# A nanobody against acyl-CoA thioester hydrolase

The target is an acyl-CoA thioester hydrolase, shown here as a sequence that may be one domain of the protein: MEAKPCSASLAIKTTHVLPPDTNPYNTLFGGKLMAHLDDIAGIAAVKHANNPVVTASTDSVDFLAPVRVGQYISIEAFVTWTHNTSMEVFIRAITEDIKTGDRKACTTAFMTFVAIDENGKPISVPPVYPENEDEKMLHESAPLRANRREERRLNSKKLAETFGTTYRTEK

The binder is a nanobody, numbered sequentially along the chain, and it starts as: QVQLVETGGGLVQPGGSLRLSCTASGFSSSYKYSTWYRQAPGKQRELVAVIANSDGTANYTDSVRGRFTISRDNTKNMVYLQMNSLKPEDTAVYYCNVQSPGSWGQGTQVTVSS

Predicted starting complex, target first:
């Protein structure tokens, strides 16, 4: 497979934060923000893979500032690193105040997607290469994040076994 | 299984326009993305456009950006591709997909030639 630059997967969405999407404190519901992150990250993954994708994990989401009613939020995502069938996506969200134009970085996230074929089985993806220093930093640090992701996955399996499928209220 | 039917292809002159349609029928499932792909003879299938079913956020491969528009009607389970300023290199069979295993249609042929 011919390698693709990080820029080939770039996806961006800008939206206006409106009252139905906010809590009583006039901030965007965390679940709604998470859905935006997943949507745009998945689009970036589809653009890279040229195949359908599924979310394998939400590796990290860091909320750095609140998102308030009346602000615009711009969410950017691109594939930073690949391994066989999986793609790591970096996402960042920036708010802009429509009255003042002030901008604030409000979220960074990493998510992992797996490309799938017509039978739902994992399929290989093209390699990705960085084109600038920021992308290179993300690309070169990705193996460390992948190791931490695998450790979390193994621990999550142990937790799932420990708690099983019996509801706590059925004891 | 979901069944997908692509329509709207045809022969057009360079600079022309076509609107492709994709209907999805069959088993109900939660689809997050709708996509258009194309495949020219002897080439690998390539993504053309993708749209998030939740809010209509769309993205395009560079070769079609500004010329093609993907859209979706969630109430009818329809996905569209408006193709403007068509070029000979757009000649291909076009396929839609709704991120469901086994859900590829037969495609619709688009031919751009003078």
């Amino acid at each position: 497979m011919e390698a693709k630059p990080c820029s080939a997967s770039l996806a961006i969405k800008t939206t206006h934060v409106l009252p139905p999407d906010t809590n009583p404190y006039n901030t965007l519901f965390g679940g709604k923000l998470m859905a935006h992150l997943d949507d745009i990250a998945g689009i970036a993954a589809v653009k890279h893979a040229n195949n359908p994708v599924v979310t394998a994990s939400t590796d990290s989401v860091d909320f750095l500032a609140p998102v308030r009613v009346g602000q615009y939020i711009s969410i950017e995502a691109f594939v930073t690193w690949t391994h066989n069938t999986s793609m790591e996506v970096f996402i960042r969200a920036i708010t802009e105040d429509i009255k003042t134009g002030d901008r604030k970085a409000c979220t960074t996230a990493f998510m992992t997607f797996v490309a799938i074929d017509e039978n739902g089985k994992p399929i290989s993806v093209p390699p990705v290469y960085p084109e600038n220093e920021d992308e290179k930093m993300l690309h070169e640090s990705a193996p460390l994040r992948a190791n931490r992701r695998e450790e979390r996955r193994l621990n999550s399996k142990k937790l799932a076994e420990t708690f099983g499928t019996t509801y706590r209220t059925e004891k | 299984q979901v069944q997908l039917v692509e329509t709207g292809g045809g022969l057009v002159q360079p600079g022309g326009s076509l609107r492709l349609s994709c209907t999805a029928s069959g088993f109900s499932s939660s689809y997050k993305y709708s996509t258009w792909y194309r495949q020219a003879p002897g080439k690998q299938r390539e993504l053309v456009a993708v749209i998030a079913n939740s809010d209509g956020t769309a993205n395009y491969t560079d070769s079609v950006r500004g010329r093609f528009t993907i859209s979706r009607d969630n109430t009818k389970n329809m996905v569209y591709l408006q193709m403007n300023s068509l070029k000979p290199e757009d000649t291909a069979v076009y396929y839609c997909n709704v991120q469901s295993p086994g859900s590829w249609g037969q495609g619709t042929q688009v031919t751009v030639s003078s």

Every structure and every verdict on binding below is computed from modelled interfaces, not measured in an experiment.

## CDR1 and CDR3: positions 31 and 99

Problem: The working design is, for now, the starting sequence. What happens when Tyr31Phe/Gln99His trims a hydroxyl in CDR1 and puts an aromatic ring in CDR3?

Solution: The mutant scores level with the working design, which stays as it is. Neither Tyr31 nor Phe31 has a steady contact with the target. Gln99 lies against the target's Pro52 and its side chain hydrogen-bonds to the backbone of Val53; His99 does both as well. Unchanged contacts probably explain the unchanged score.

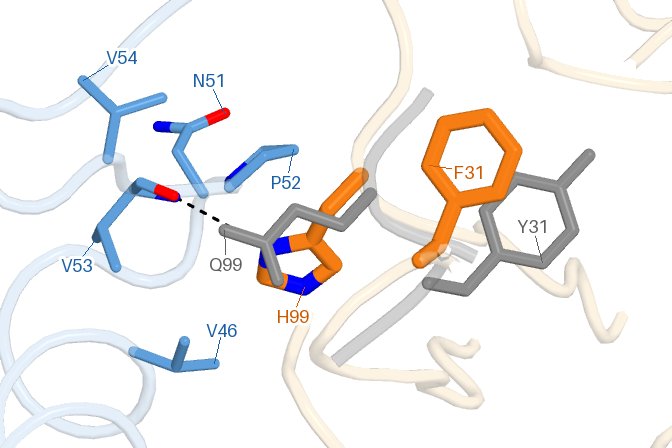
Close-up of Tyr31Phe/Gln99His, with the old side chains gray, the new ones orange and target residues including Pro52 and Val53 blue. These views use one predicted model apiece and draw its polar contacts as dashes; the description keeps to bonds found in a majority of the models.

## CDR1: positions 28 to 33

Problem: Tyr33 also sits in CDR1. Does Tyr33Leu, which replaces a large, partly polar ring with a smaller, purely greasy side chain, help or hurt?

Solution: Tyr33Leu is a better predicted binder, and it becomes the working design. Tyr33 hydrogen-bonds to the backbone of the target's Asp38 and touches Asp39, Gly42 and Ile43. Leu33 keeps only Gly42 and Ile43. The mutant therefore improves with fewer contacts, perhaps because a nonpolar side chain suits the surface at Ile43 better than a partly polar one.

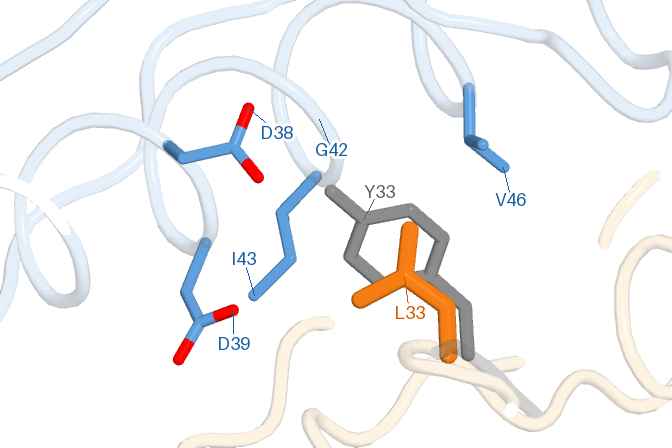
Close-up of Tyr33Leu, with the target's Asp38, Asp39, Gly42, Ile43 and Val46.

Problem: If Leu33 gives way to a polar ring, as in Leu33His, does the modelled interaction hold?

Solution: It gets much weaker: the mutant scores far below the working design, so Leu33 stays. His33 gains a side-chain hydrogen bond to the backbone of the target's Asp39 and still touches Gly42, but it loses Ile43. The likely reason is polarity, since one new hydrogen bond does not seem to repay the lost greasy contact.

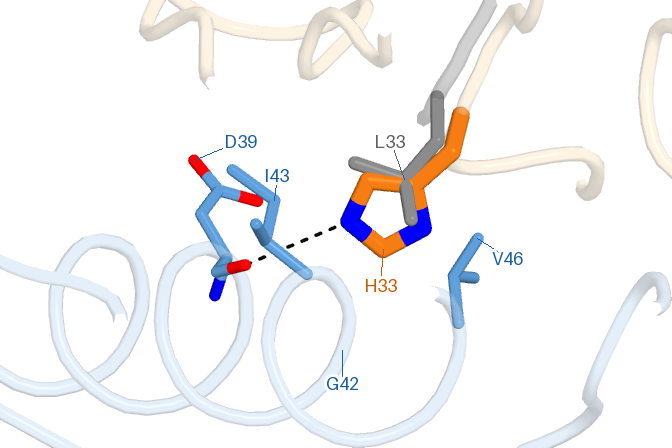
Close-up of Leu33His, with the target's Asp39, Gly42, Ile43 and Val46.

Problem: Back at position 31, how does the working design respond to Tyr31Asp, which trades an aromatic ring for a negative charge?

Solution: It hardly responds. The predicted binding is about the same, and the swap is not carried forward. Tyr31 has no steady contact with the target and neither does Asp31, so this position seems to tolerate very different side chains.

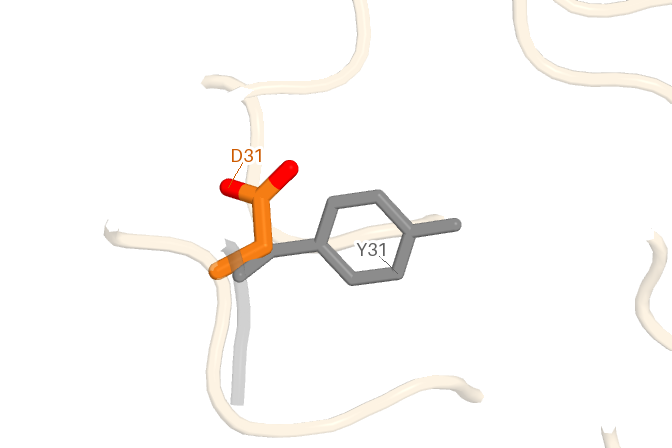
Close-up of Tyr31Asp, where no target residue is close enough to be drawn.

Problem: Lys32 is Leu33's neighbor. Can Lys32Arg/Leu33His, with a bulkier positive charge beside the histidine, compete with the working design?

Solution: No, this mutant is a poorer predicted binder, and the working design is kept. Lys32 forms a salt bridge with the target's Asp38, while Arg32 forms salt bridges with both Asp38 and Asp39. His33 again gives up Ile43 for a hydrogen bond to the backbone of Asp39. The drop is smaller than with Leu33His alone, so Arg32 may recover part of the loss, but Lys32Arg is never tried by itself.

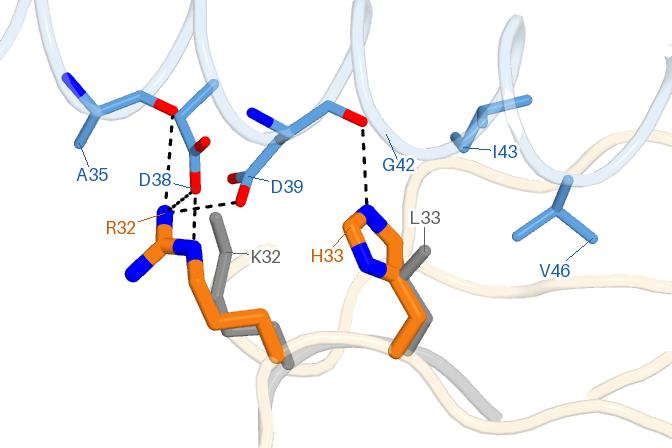
Close-up of Lys32Arg/Leu33His, with target residues including Asp38, Asp39, Gly42 and Ile43.

Problem: Ser28 lies near the start of CDR1. Does Ser28Thr, which adds a single methyl group, change anything?

Solution: The mutant scores about the same as the working design, which keeps Ser28. Neither side chain has a steady contact with the target. A few contacts shift elsewhere, with some gained at the target's Asn50 and one lost at Ile43, and they appear to matter little overall.

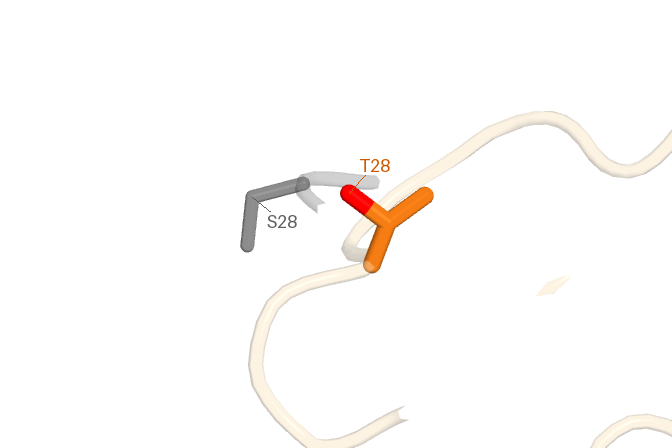
Close-up of Ser28Thr, where no target residue is close enough to be drawn.

## CDR3 and CDR2: positions 97, 57 and 59

Problem: Asn97 is in CDR3. What does Tyr31Asp/Asn97Lys do, with a new negative charge in CDR1 and a long, positive side chain in CDR3?

Solution: The modelled interaction gets stronger, and both swaps enter the working design. Asn97 only grazes the target's Pro52, whereas Lys97 rests firmly against it. Gln99 and Trp104 lose their own contacts with Pro52 in return. Because Tyr31Asp alone leaves the score level, the gain probably comes from Lys97, whose longer side chain covers more of Pro52.

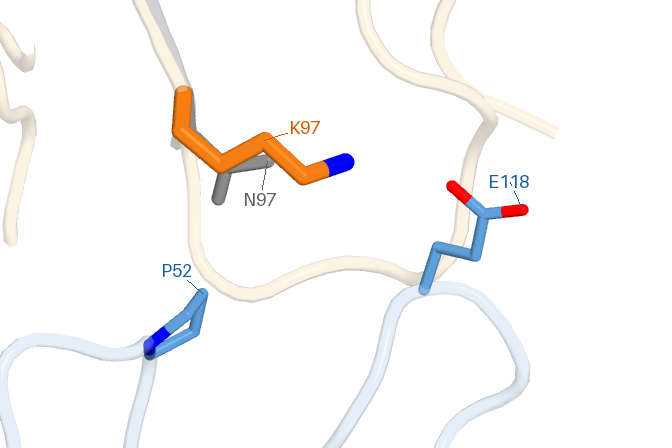
Close-up of Asn97Lys, with the target's Pro52 and Glu118.

Problem: Two polar CDR2 residues become nonpolar in Thr57Val/Asn59Ala. Does the greasier surface serve the nanobody here as it does at position 33?

Solution: It does not, because this mutant scores below the working design and is set aside. Thr57 hydrogen-bonds to the target's Lys13, and Asn59 hydrogen-bonds to Lys47. Val57 still touches Lys13 and Ala59 still touches Lys47, but both hydrogen bonds are gone. Losing polar partners for two lysines is a plausible cause, though the pair does not show which swap costs more.

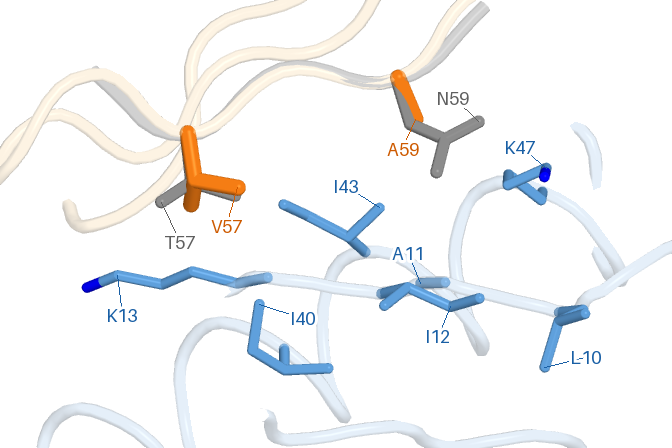
Close-up of Thr57Val/Asn59Ala, with target residues including Lys13, Ile40, Ile43 and Lys47.

Problem: Ser28Thr returns, now joined to a charge change in CDR2. How does Ser28Thr/Asn59Asp fare?

Solution: It is a better predicted binder, and the working design now carries Thr28 and Asp59. Asn59 touches the target's Ile43 and Lys47 and hydrogen-bonds to Lys47. Asp59 gives up Ile43 but forms a salt bridge with Lys47. Thr28 again has no steady contact and made no difference alone in an earlier background, so Asp59 is the likelier source of the gain: a negative side chain suits a lysine.

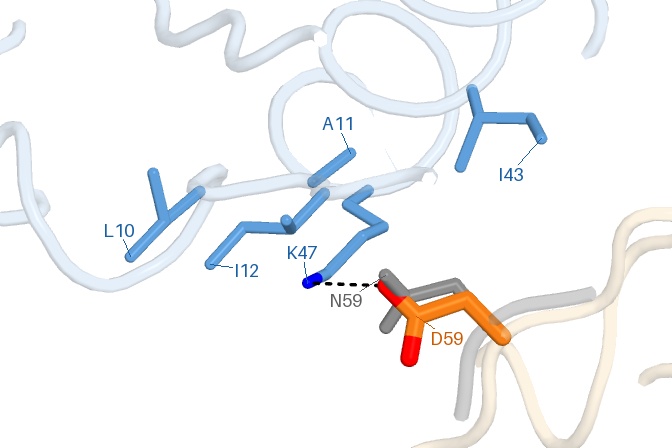
Close-up of Asn59Asp, with target residues including Ala11, Ile43 and Lys47.

## CDR3 and CDR2: positions 101, 59, 55 and 102

Problem: Pro101 is a compact CDR3 residue. Does a large aromatic ring, introduced by Pro101Tyr, find a better place on the target?

Solution: It finds a different place but no better score, so Pro101 stays in the working design. Pro101 lies on the target's Asn119 and Gly120, while Tyr101 reaches Val54, Ile116 and Gly120. Meanwhile, Ser103 loses a hydrogen bond to Glu118 and Gln99 loses one to the backbone of Val53. Gains and losses seem to balance.

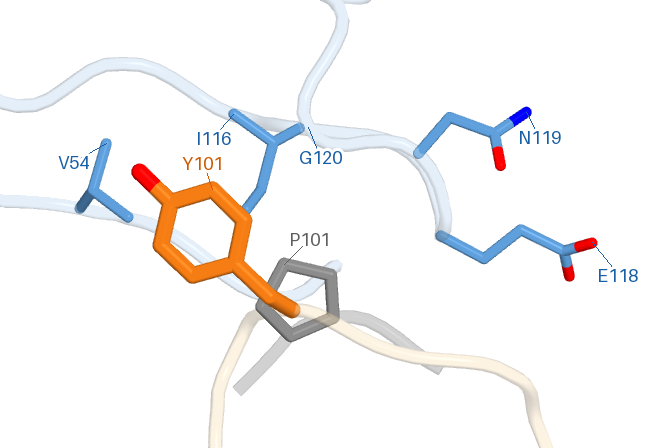
Close-up of Pro101Tyr, with the target's Val54, Ile116, Glu118, Asn119 and Gly120.

Problem: Asp59Tyr/Pro101Ile puts a large ring in CDR2 and a greasy side chain in CDR3. Can added bulk replace the charge at position 59?

Solution: This mutant scores below the working design, which is retained. Asp59 has its salt bridge with the target's Lys47. Tyr59 touches more residues, namely Ala11, Ile12, Ile43 and Lys47, and hydrogen-bonds to the backbone of Ile12, but the salt bridge is lost. Ile101 moves from Asn119 and Gly120 to Val54 and Ile116. The missing charge pair may explain the drop, although Pro101Ile is not tested separately.

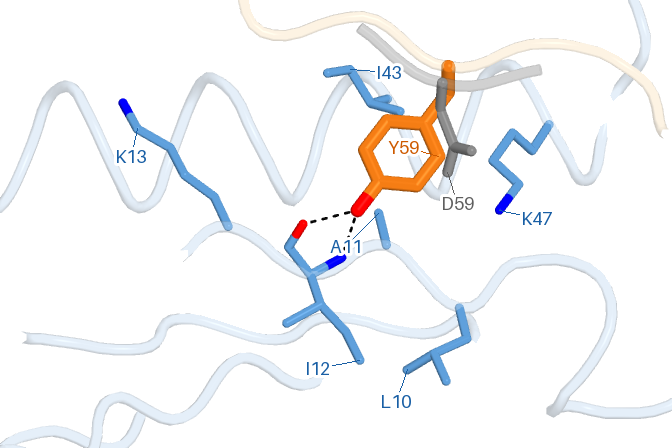
Close-up of Asp59Tyr, with target residues including Ala11, Ile12, Ile43 and Lys47.

Problem: Asp55 sits in CDR2 and Gly102 in CDR3. What follows from Asp55Gln/Gly102Tyr, which removes a charge and adds a bulky ring?

Solution: A weaker modelled interaction follows, and neither swap is kept. Asp55 forms a salt bridge with the target's Lys13, despite lying near the like-charged Asp39. Gln55 instead touches His36 and Asp39, with a backbone hydrogen bond to Asp39. Gly102 shares a backbone-to-backbone hydrogen bond with Glu118, which Tyr102 loses. Either loss could contribute, and the pair cannot separate them.

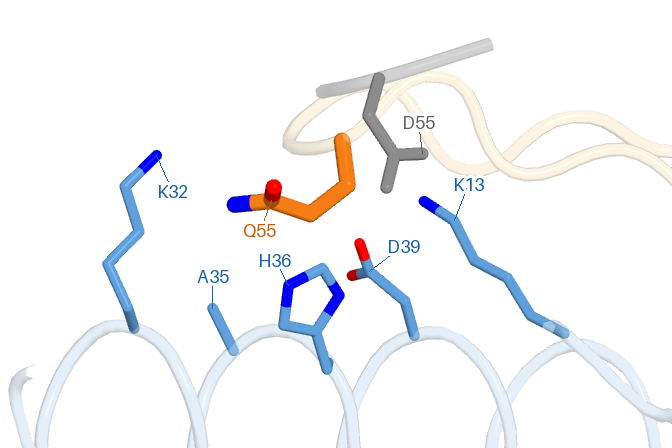
Close-up of Asp55Gln, with target residues including Lys13, His36 and Asp39.

## CDR3 and CDR2: positions 103 and 52

Problem: Ser103 is next along CDR3. Does Ser103Asp, which brings in a negative charge, alter the prediction?

Solution: The score stays about where it is, and the working design keeps Ser103. Ser103 hydrogen-bonds to the target's Glu118, while Asp103 is left with only a marginal contact there. Two negative side chains have no charge attraction to offer each other, yet losing the hydrogen bond costs nothing visible, so that bond probably counts for little.

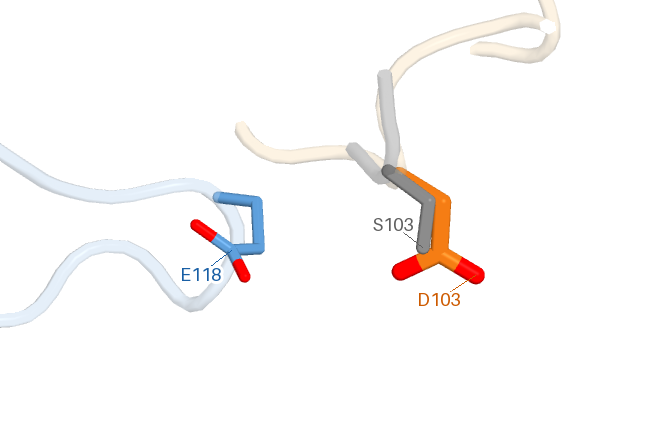
Close-up of Ser103Asp, with the target's Glu118.

Problem: How much do two small side chains matter when Ala52Gly/Ser103Ala trims both, one in CDR2 and one in CDR3?

Solution: Apparently not much: the mutant is neither a better nor a poorer predicted binder, and the working design is unchanged. Ala52 rests on the target's Asp39, and Gly52 has only a faint contact there. Ala103 loses the hydrogen bond to Glu118. Lys32 also loses its salt bridge with Asp38, while Leu33 gains contacts with Asp39 and Ile43. These changes may offset one another, but the contacts do not settle it.

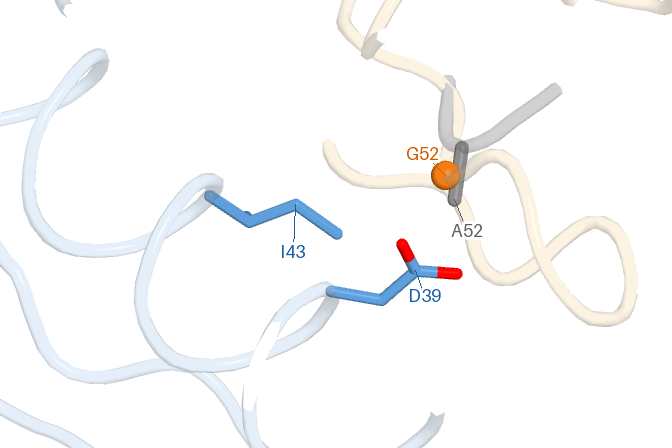
Close-up of Ala52Gly, with the target's Asp39 and Ile43.

## CDR2, CDR3 and CDR1: positions 59, 97 and 33

Problem: Asp59Asn/Lys97Asn puts asparagine back at two positions at once. Does the working design depend on the charged side chains there?

Solution: It appears to, since this mutant scores far below it and is rejected. Asn59 regains the target's Ile43 and keeps a hydrogen bond to Lys47, but not the salt bridge. Asn97 returns to a slight contact with Pro52. The large drop fits the loss of a charge pair together with a shorter side chain at position 97, though their shares remain unknown.

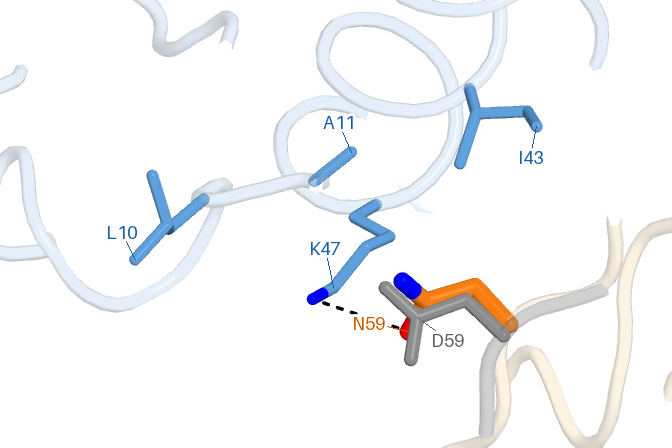
Close-up of Asp59Asn, with the target's Leu10, Ala11, Ile43 and Lys47.

Problem: Leu33Tyr/Asp59Asn restores the starting residues in CDR1 and CDR2. Does the wider reach of these side chains pay off now?

Solution: The mutant is a poorer predicted binder, and the working design stands. Tyr33 touches the target's Gly42 and Ile43 and hydrogen-bonds to the backbone of Asp38. Asn59 touches Ala11, Ile43 and Lys47 and hydrogen-bonds to Lys47. Despite these contacts, the salt bridge from Asp59 is gone, which may weigh more. The effect of each swap cannot be separated here.

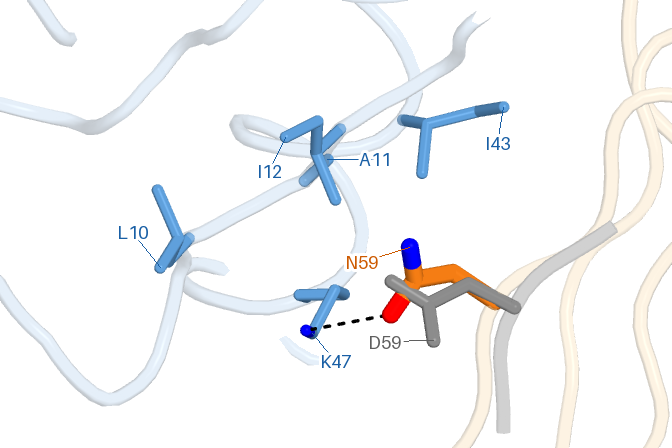
Close-up of Asp59Asn, with target residues including Ala11, Ile43 and Lys47.

## The whole interface

The overall best is the mutant that introduces Ser28Thr/Asn59Asp. Relative to the starting sequence it carries Ser28Thr/Tyr31Asp/Tyr33Leu/Asn59Asp/Asn97Lys, and it scores far above that start. Its sequence is: QVQLVETGGGLVQPGGSLRLSCTASGFTSSDKLSTWYRQAPGKQRELVAVIANSDGTADYTDSVRGRFTISRDNTKNMVYLQMNSLKPEDTAVYYCKVQSPGSWGQGTQVTVSS

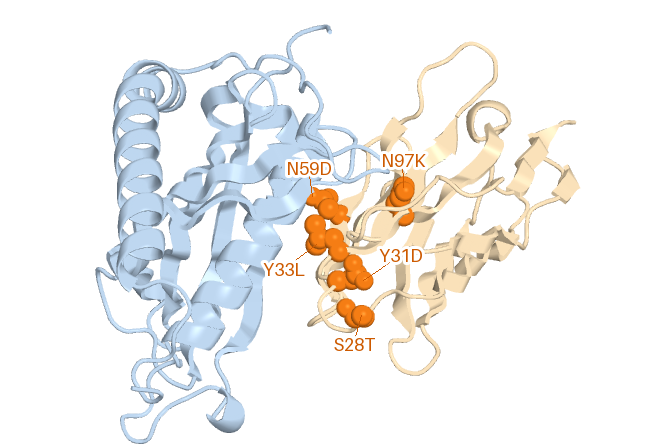
The whole final complex, with the target pale blue, the binder pale orange and the side chains that differ from the start as orange spheres.

## What this target wants from a binder

The predictions favor a greasy, nonpolar side chain at binder position 33, beside the target's Gly42 and Ile43. Leucine scores above tyrosine in a direct swap, and histidine does badly even when it gains a hydrogen bond.

At position 59 they favor a negative side chain facing the target's Lys47. Aspartate does best, while asparagine, alanine and tyrosine all appear in weaker mutants, always alongside another swap. Extra contacts there do not make up for the missing charge.

At position 97 a long side chain such as lysine, resting on Pro52, looks better than asparagine. Keeping Asp55 opposite Lys13, Thr57 near Lys13 and Gly102 beside Glu118 is also sensible, but the evidence comes only from paired swaps. Lys32 forms a salt bridge with Asp38, and arginine remains untested there on its own.

Positions 28 and 31 look permissive, as neither touches the target steadily. Position 103 tolerates change, and position 101 accepts tyrosine without gain or loss.

What the predictions advise against is polarity at position 33, the loss of charge at position 59, and judging a swap by its number of contacts alone.